User: The target is the bacterial UPF0434 protein BRADO0313: MNAPLERPANSVDPKLLEILVCPMTKGPLEYDAARQELISRSAKLAYPIRDGIPIMLPEEARKID

The starting binder is a nanobody, numbered sequentially rather than by an antibody scheme: EVQLVESGGGVVQPGGSLRLSCVASRISIKDDAIAWYRQTPGNQRDWLATIATNDRKAYADSVKGRFTVSRDNAKNTVYLQMNSLRPEDTALYYCRDFYRAYWGQGTLVTVSS

Folding the sequences together gives this model.
């Protein structure tokens, strides 16, 4: 009985988040835990996080605005 | 096409060291964020370390102080130096290119006496 209690589903290590930038603009990203997204305000894109792994592809991103 | 190929895995004793390599093709690693993950059976892949542009580096708490990520731009290769290895470090180790969303095939590390 070894449930992964130390890591919630779709959680991302904050230290990884600090180092990643938007691939389109090189601008900062905001973490949206409720949606499991990394938001690039400068690119108007929300990159999905799947199984705790960021998917930093513009074609997979949700458009904002 | 972009490829990432991991190597350097093997069997080591507890307390030992290994250096893993991730060789990239068709991209320049200096313009990318390359990460190391590992996976044990039945579990999700765990993030370990990332090296990004300008040699910015980040480490998960479980490996900070024991693992070091680095790169050699001339060889288009990212390394993971693993020291003070423990049995719980036994896993399949992957590198990942965040900006093109590629994974390598993985290299197996076994830490056992």
């Amino acid at each position: 009985m070894n449930a992964p209690l130390e890591r919630p589903a779709n959680s991302v290590d904050p230290k990884l988040l600090e180092i990643l930038v938007c691939p389109m603009t090189k601008g900062p990203l905001e973490y949206d835990a409720a949606r499991q997204e990394l938001i690039s305000r400068s690119a108007k894109l929300a990159y999905p996080i799947r199984d705790g792994i960021p998917i930093m592809l513009p074609e997979e991103a949700r458009k904002i605005d | 096409e972009v490829q990432l190929v991991e190597s350097g895995g093997g069997v080591v004793q507890p307390g030992g060291s290994l250096r893993l390599s991730c060789v990239a093709s068709r991209i320049s690693i200096k313009d990318d964020a390359i990460a190391w993950y590992r996976q044990t059976p039945g579990n999700q892949r765990d993030w370990l370390a990332t090296i990004a542009t300008n040699d910015r580096k980040a480490y998960a708490d479980s490996v900070k102080g024991r693992f070091t990520v680095s790169r050699d731009n001339a060889k288009n290769t990212v390394y993971l130096q693993m020291n003070s290895l423990r049995p719980e470090d036994t896993a399949l180790y992957y590198c990942r290119d965040f900006y093109r969303a590629y994974w390598g095939q993985g290299t197996l590390v076994t830490v056992s006496s």

How does it sit?

Reply: Every structure and binding effect here is a model's prediction, presumably a fair guess, but never a measurement. The binder's W47 and CDR2 cover a helical stretch of the target: W47 lies against D13, K15 and L16, while T50, A52, R56 and A58 surround I19. Binder D61 forms a salt bridge with target K15. CDR3 and W103 reach the target's loops, around L20 to P23 and I53 to L57.

User: What does the substitution A58->L do? That CDR2 alanine rests against target I19.

Reply: Predicted affinity is much lower, and the model cannot place the binder reliably. Leucine probably needs more room than the helix leaves. The starting design remains the baseline.

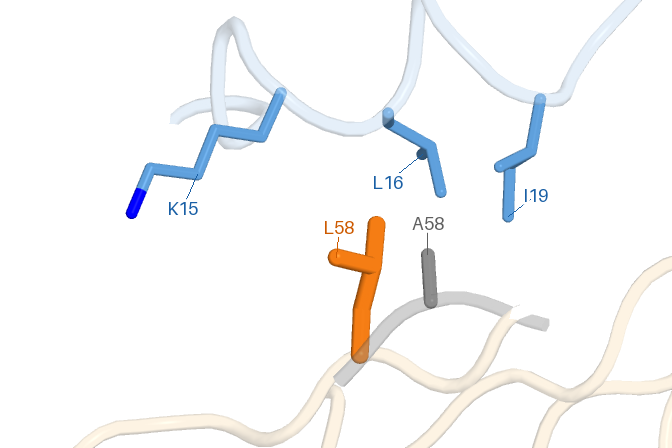
A58->L near target K15, L16 and I19, with the old side chain gray, the new one orange and the target blue. Each close-up shows one of several predicted models, with close polar atoms joined by dashes; the text goes by what most predictions agree on, which may be fewer bonds.

User: What about R96->H with F98->D, in CDR3?

Reply: R96 contacts target I53 and hydrogen-bonds to the P54 backbone, while F98 sits among target L16, L20 and P54. The variant comes out far behind in the prediction, with no dependable pose. Burying aspartate in that nonpolar patch is likely costly, though the histidine may contribute.

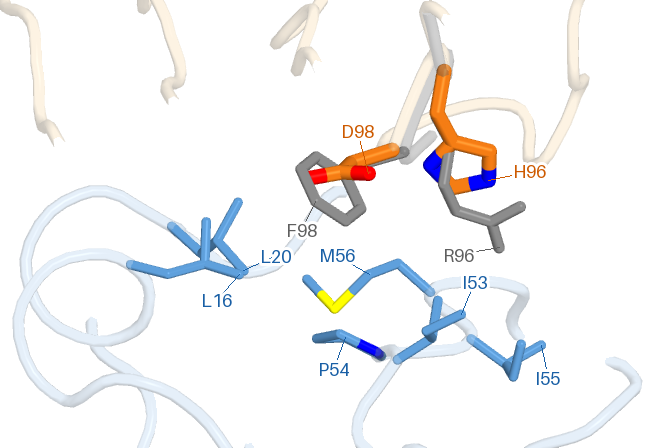
R96->H and F98->D laid onto the baseline pose, near target L16, L20, I53 and P54.

User: And F98->R alone, facing the same patch?

Reply: Predicted binding is far weaker, and again the placement is uncertain. Those leucines and proline presumably suit an aromatic ring better than a charge that needs water or a polar partner.

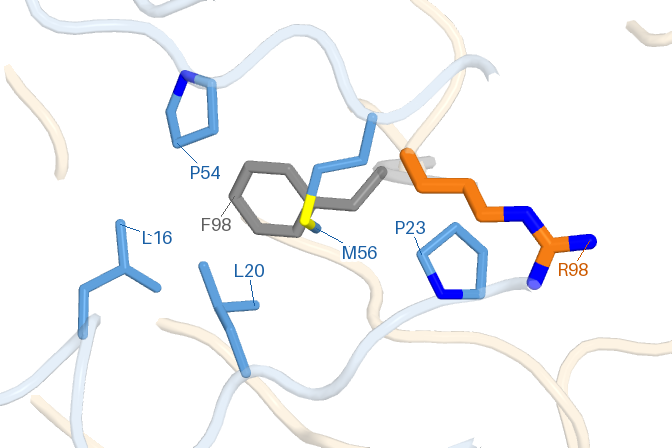
F98->R near target L16, L20 and P54.

User: How does A58->Y fare, beside target I19?

Reply: It falls well behind in the prediction and yields no trustworthy pose. As with leucine, crowding against the helix is the likely cause.

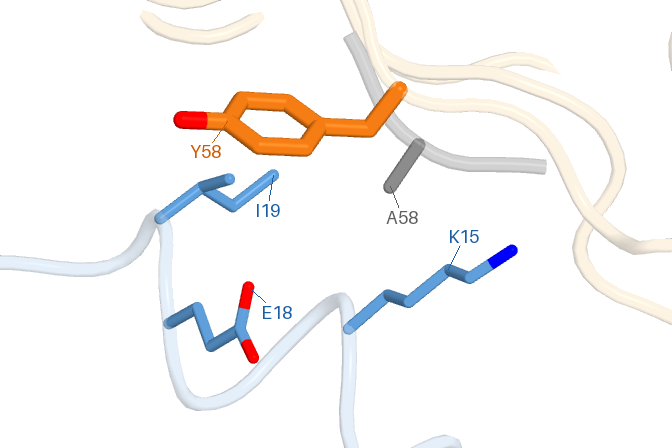
A58->Y near target K15, E18 and I19.

User: What happens with K57->R? The lysine only grazes target I19.

Reply: Predicted affinity is essentially unchanged, so the baseline stays. The arginine makes no lasting contact, although binder Q44 now meets target D51. Exchanging one positive residue for another at the periphery seems to matter little.

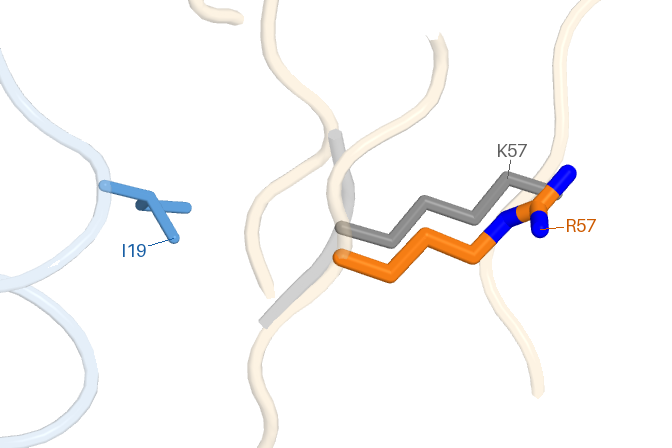
K57->R near target I19.

User: Suppose R56->F and A58->I come together, both at residues touching target I19.

Reply: Predicted binding is weaker. F56 still meets I19, I58 reaches target K15, L16 and I19, and the backbone of binder Y59 hydrogen-bonds to K15. More contact need not mean a better fit: isoleucine may crowd the helix, or losing the arginine may hurt.

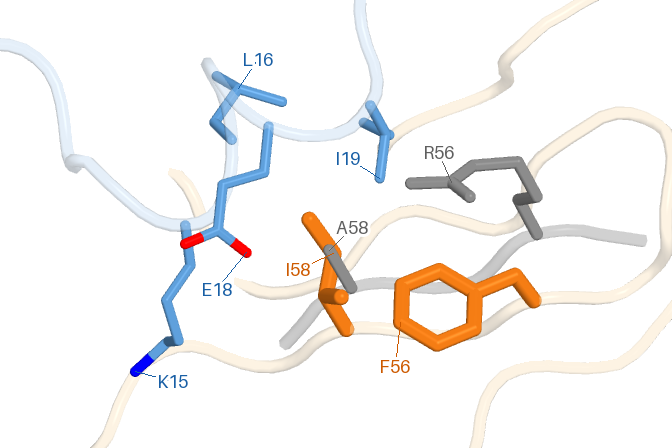
R56->F and A58->I near target K15, L16, E18 and I19.

User: What of A52->P with Y99->F?

Reply: A52 touches target I19, while Y99 hydrogen-bonds to the backbone of target V21 and lies against P23 and M56. The pair comes out behind in the prediction. P52 retains I19, but F99, lacking the hydroxyl, keeps only P23. Either those losses or proline's constraint on CDR2 could be responsible.

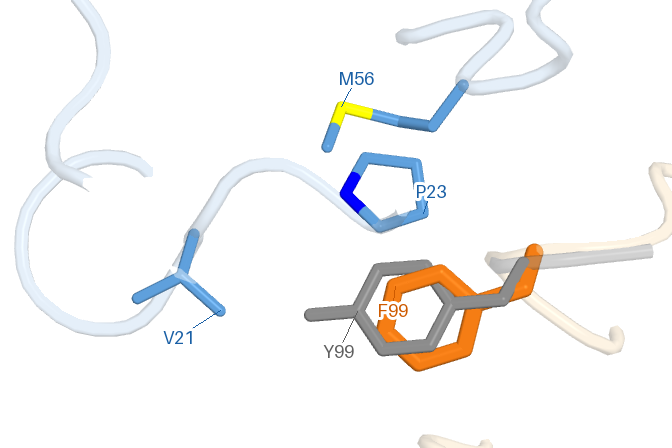
Y99->F near target V21, P23 and M56.

User: And A58->P with Y99->N, replacing the alanine at target I19 and that same tyrosine?

Reply: The prediction puts it level with the baseline, which is kept. Compact P58 fits against target K15 and I19, and N99 hydrogen-bonds to the target's M56 backbone. Binder R56 gains a salt bridge with target E18, and Q44 a hydrogen bond to D51, while R96 loses its bond to P54 and W47 and A101 lose some contact. Gains and losses may cancel.

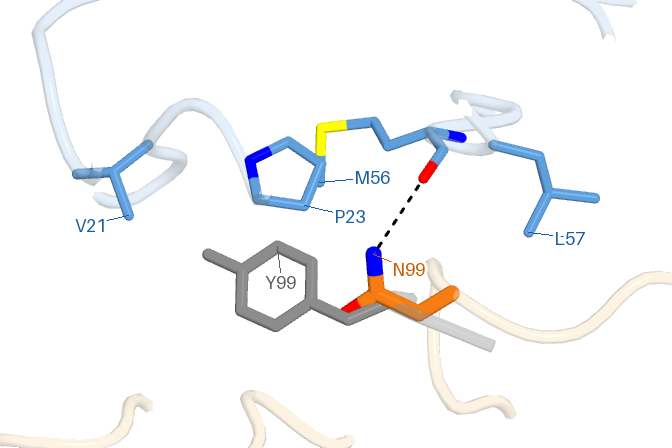
Y99->N near target V21, P23, M56 and L57.

User: How about T50->D with Y99->M?

Reply: T50 sits against target L16 and I19, and Y99 spans target V21, P23 and M56. This variant's predicted affinity is far lower, with no reliable pose. A carboxylate against the helix's nonpolar face is the likelier culprit, but neither substitution is tested alone.

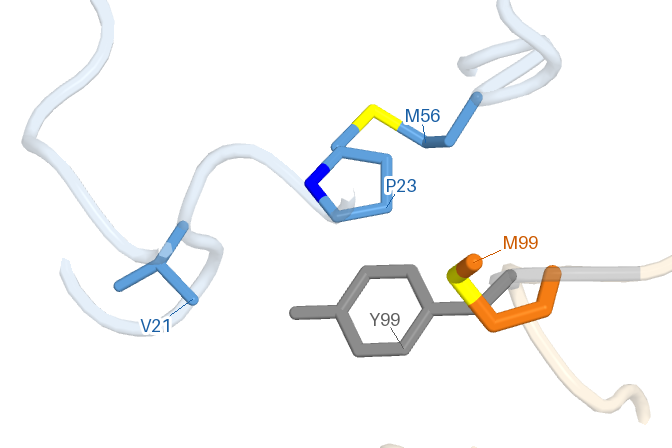
Y99->M laid onto the baseline pose, near target V21, P23 and M56.

User: What do A52->G and F98->Y do? The alanine touches target I19, and the phenylalanine L16, L20 and P54.

Reply: Predicted binding is stronger, making this the new baseline. G52 only brushes I19. Y98 keeps the ring's contacts and adds target M56, including a hydrogen bond between their backbones. Binder R56 bonds to the target's E18 backbone, while R96 and A101 loosen their hold. The loops may settle more favorably, though the credit cannot be divided between the substitutions.

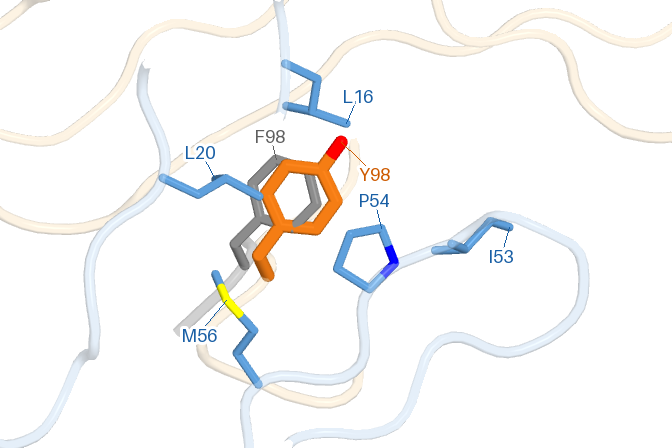
F98->Y near target L16, L20, P54 and M56.

User: From there, what about G52->D with Y99->A?

Reply: G52 skims target I19, and Y99 still engages target V21, P23 and M56. Predicted affinity hardly moves, and the baseline holds. D52 stays marginal, and A99 only grazes target P23, M56 and L57. The backbone of binder D31 gains a hydrogen bond to target K26, while R56 loses its bond to E18. The contacts don't explain why removing the ring appears to cost so little.

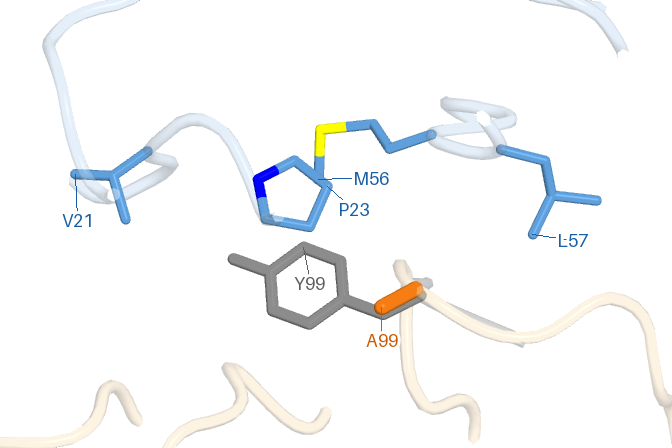
Y99->A near target V21, P23, M56 and L57.

User: And A101->G, where the CDR3 alanine now just brushes target L57?

Reply: It comes out ahead in the prediction and becomes the baseline. Glycine is similarly marginal at L57. Binder Q44 gains a hydrogen bond to target D51, and Y98 loses its contacts with M56. These shifts offer no clear explanation, but glycine may let CDR3 adopt a less strained shape.

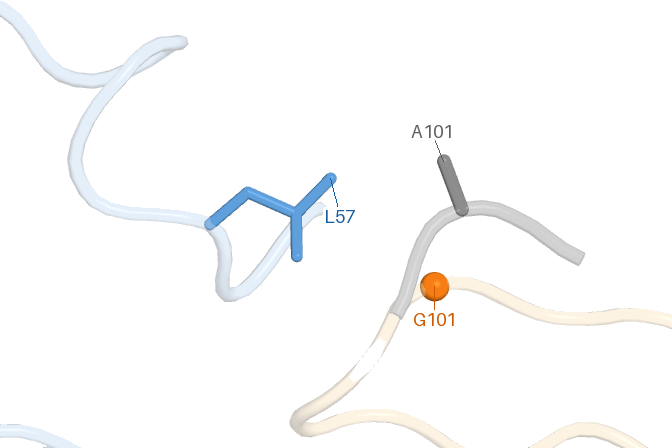
A101->G near target L57.

User: What happens with R96->F and Y99->F together?

Reply: In this baseline, R96 lightly touches target I53, P54 and I55, while Y99 contacts target L20, P23 and M56 and bonds to the V21 backbone. Predicted affinity is higher, so both are carried forward. F96 settles against I53 and I55, and F99 holds P23 and M56. Binder Y98 regains its backbone bond with M56, and Q44 loses its bond to D51. A ring plausibly suits those isoleucines better than arginine does, though that substitution is not isolated.

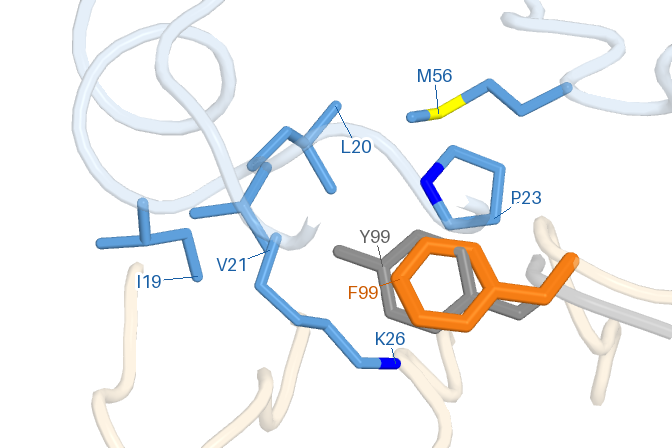
Y99->F near target L20, V21, P23 and M56.

User: How does F99->L compare, given that the ring lies against target P23 and M56?

Reply: Predicted binding is weaker. Leucine keeps P23 but loses M56, which may account for the drop. Since alanine and asparagine are tolerated here in earlier pairs, the ring's value probably depends on the surrounding residues.

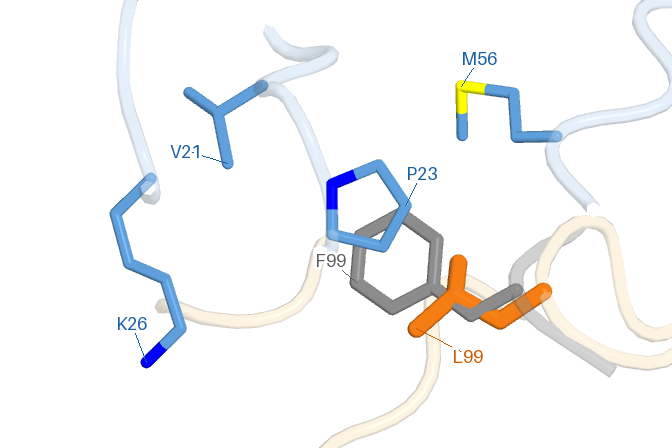
F99->L near target P23 and M56.

User: What about G101->L, at that light touch with target L57?

Reply: The variant lands far behind in the prediction. Leucine reaches target I55 and L57, but binder F96 loses I55. The added bulk probably displaces that ring or distorts CDR3, consistent with glycine outperforming alanine.

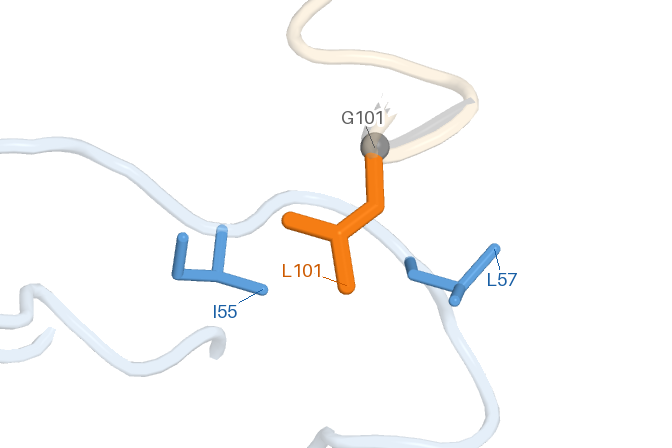
G101->L near target I55 and L57.

User: And Y98->R? The tyrosine sits among target L16, L20 and P54, with its backbone bonded to M56.

Reply: Predicted affinity is lower. Arginine keeps L16, P54 and the backbone bond, and lies against M56, but loses L20. As before, a charged chain seems a poorer match for this patch than a ring.

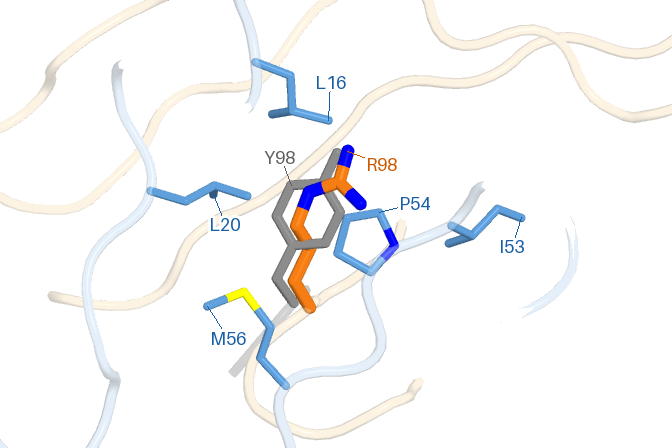
Y98->R near target L16, L20, P54 and M56.

User: What do D31->E and Y59->K do?

Reply: D31, in CDR1, has no persistent contact with the target, and Y59 only skims target K15. Predicted binding stays about the same, so neither substitution is kept. E31 remains unengaged and K59 remains marginal, suggesting that both lie outside the interface's core.

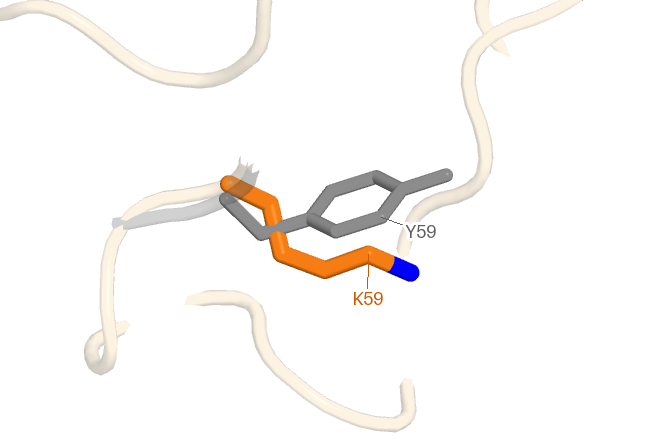
Y59->K, with no target residue close enough to be drawn.

User: Which design is best overall?

Reply: The one carrying A52->G, R96->F, F98->Y, Y99->F and A101->G. Its predicted affinity is far higher than the starting design's, and its interface is modelled with confidence.

Its sequence is: EVQLVESGGGVVQPGGSLRLSCVASRISIKDDAIAWYRQTPGNQRDWLATIGTNDRKAYADSVKGRFTVSRDNAKNTVYLQMNSLRPEDTALYYCFDYFRGYWGQGTLVTVSS

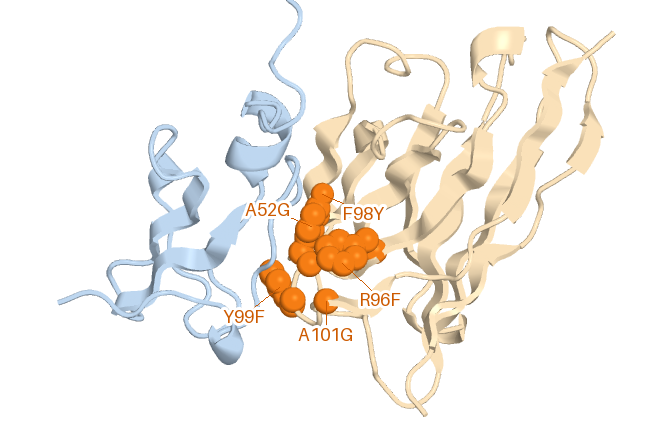
The final complex, with the target pale blue, the binder pale orange and the side chains that differ from the start as orange spheres.

User: So what does this target want from a binder?

Reply: The predictions favor a largely nonpolar surface with aromatic rings in CDR3. Binder Y98 covers target L16, L20 and P54 and bonds to the M56 backbone. F96 meets target I53 and I55, joined at I53 by framework Y37 and W103. F99 covers target P23 and M56, where it does better than leucine, though this position seems more forgiving.

Along the target's helix, the favored design keeps W47 and T50 against L16, with polar links from binder D61 to target K15 and from R56 to the E18 backbone. Compact residues are preferred at binder position 58, and glycine at 101. Glycine at 52 accompanies a gain but is never tested alone.

The predictions argue against bulk at 58 or 101, charge at 98 and probably charge at 50. The substitutions tried at peripheral positions 31, 57 and 59 make little predicted difference.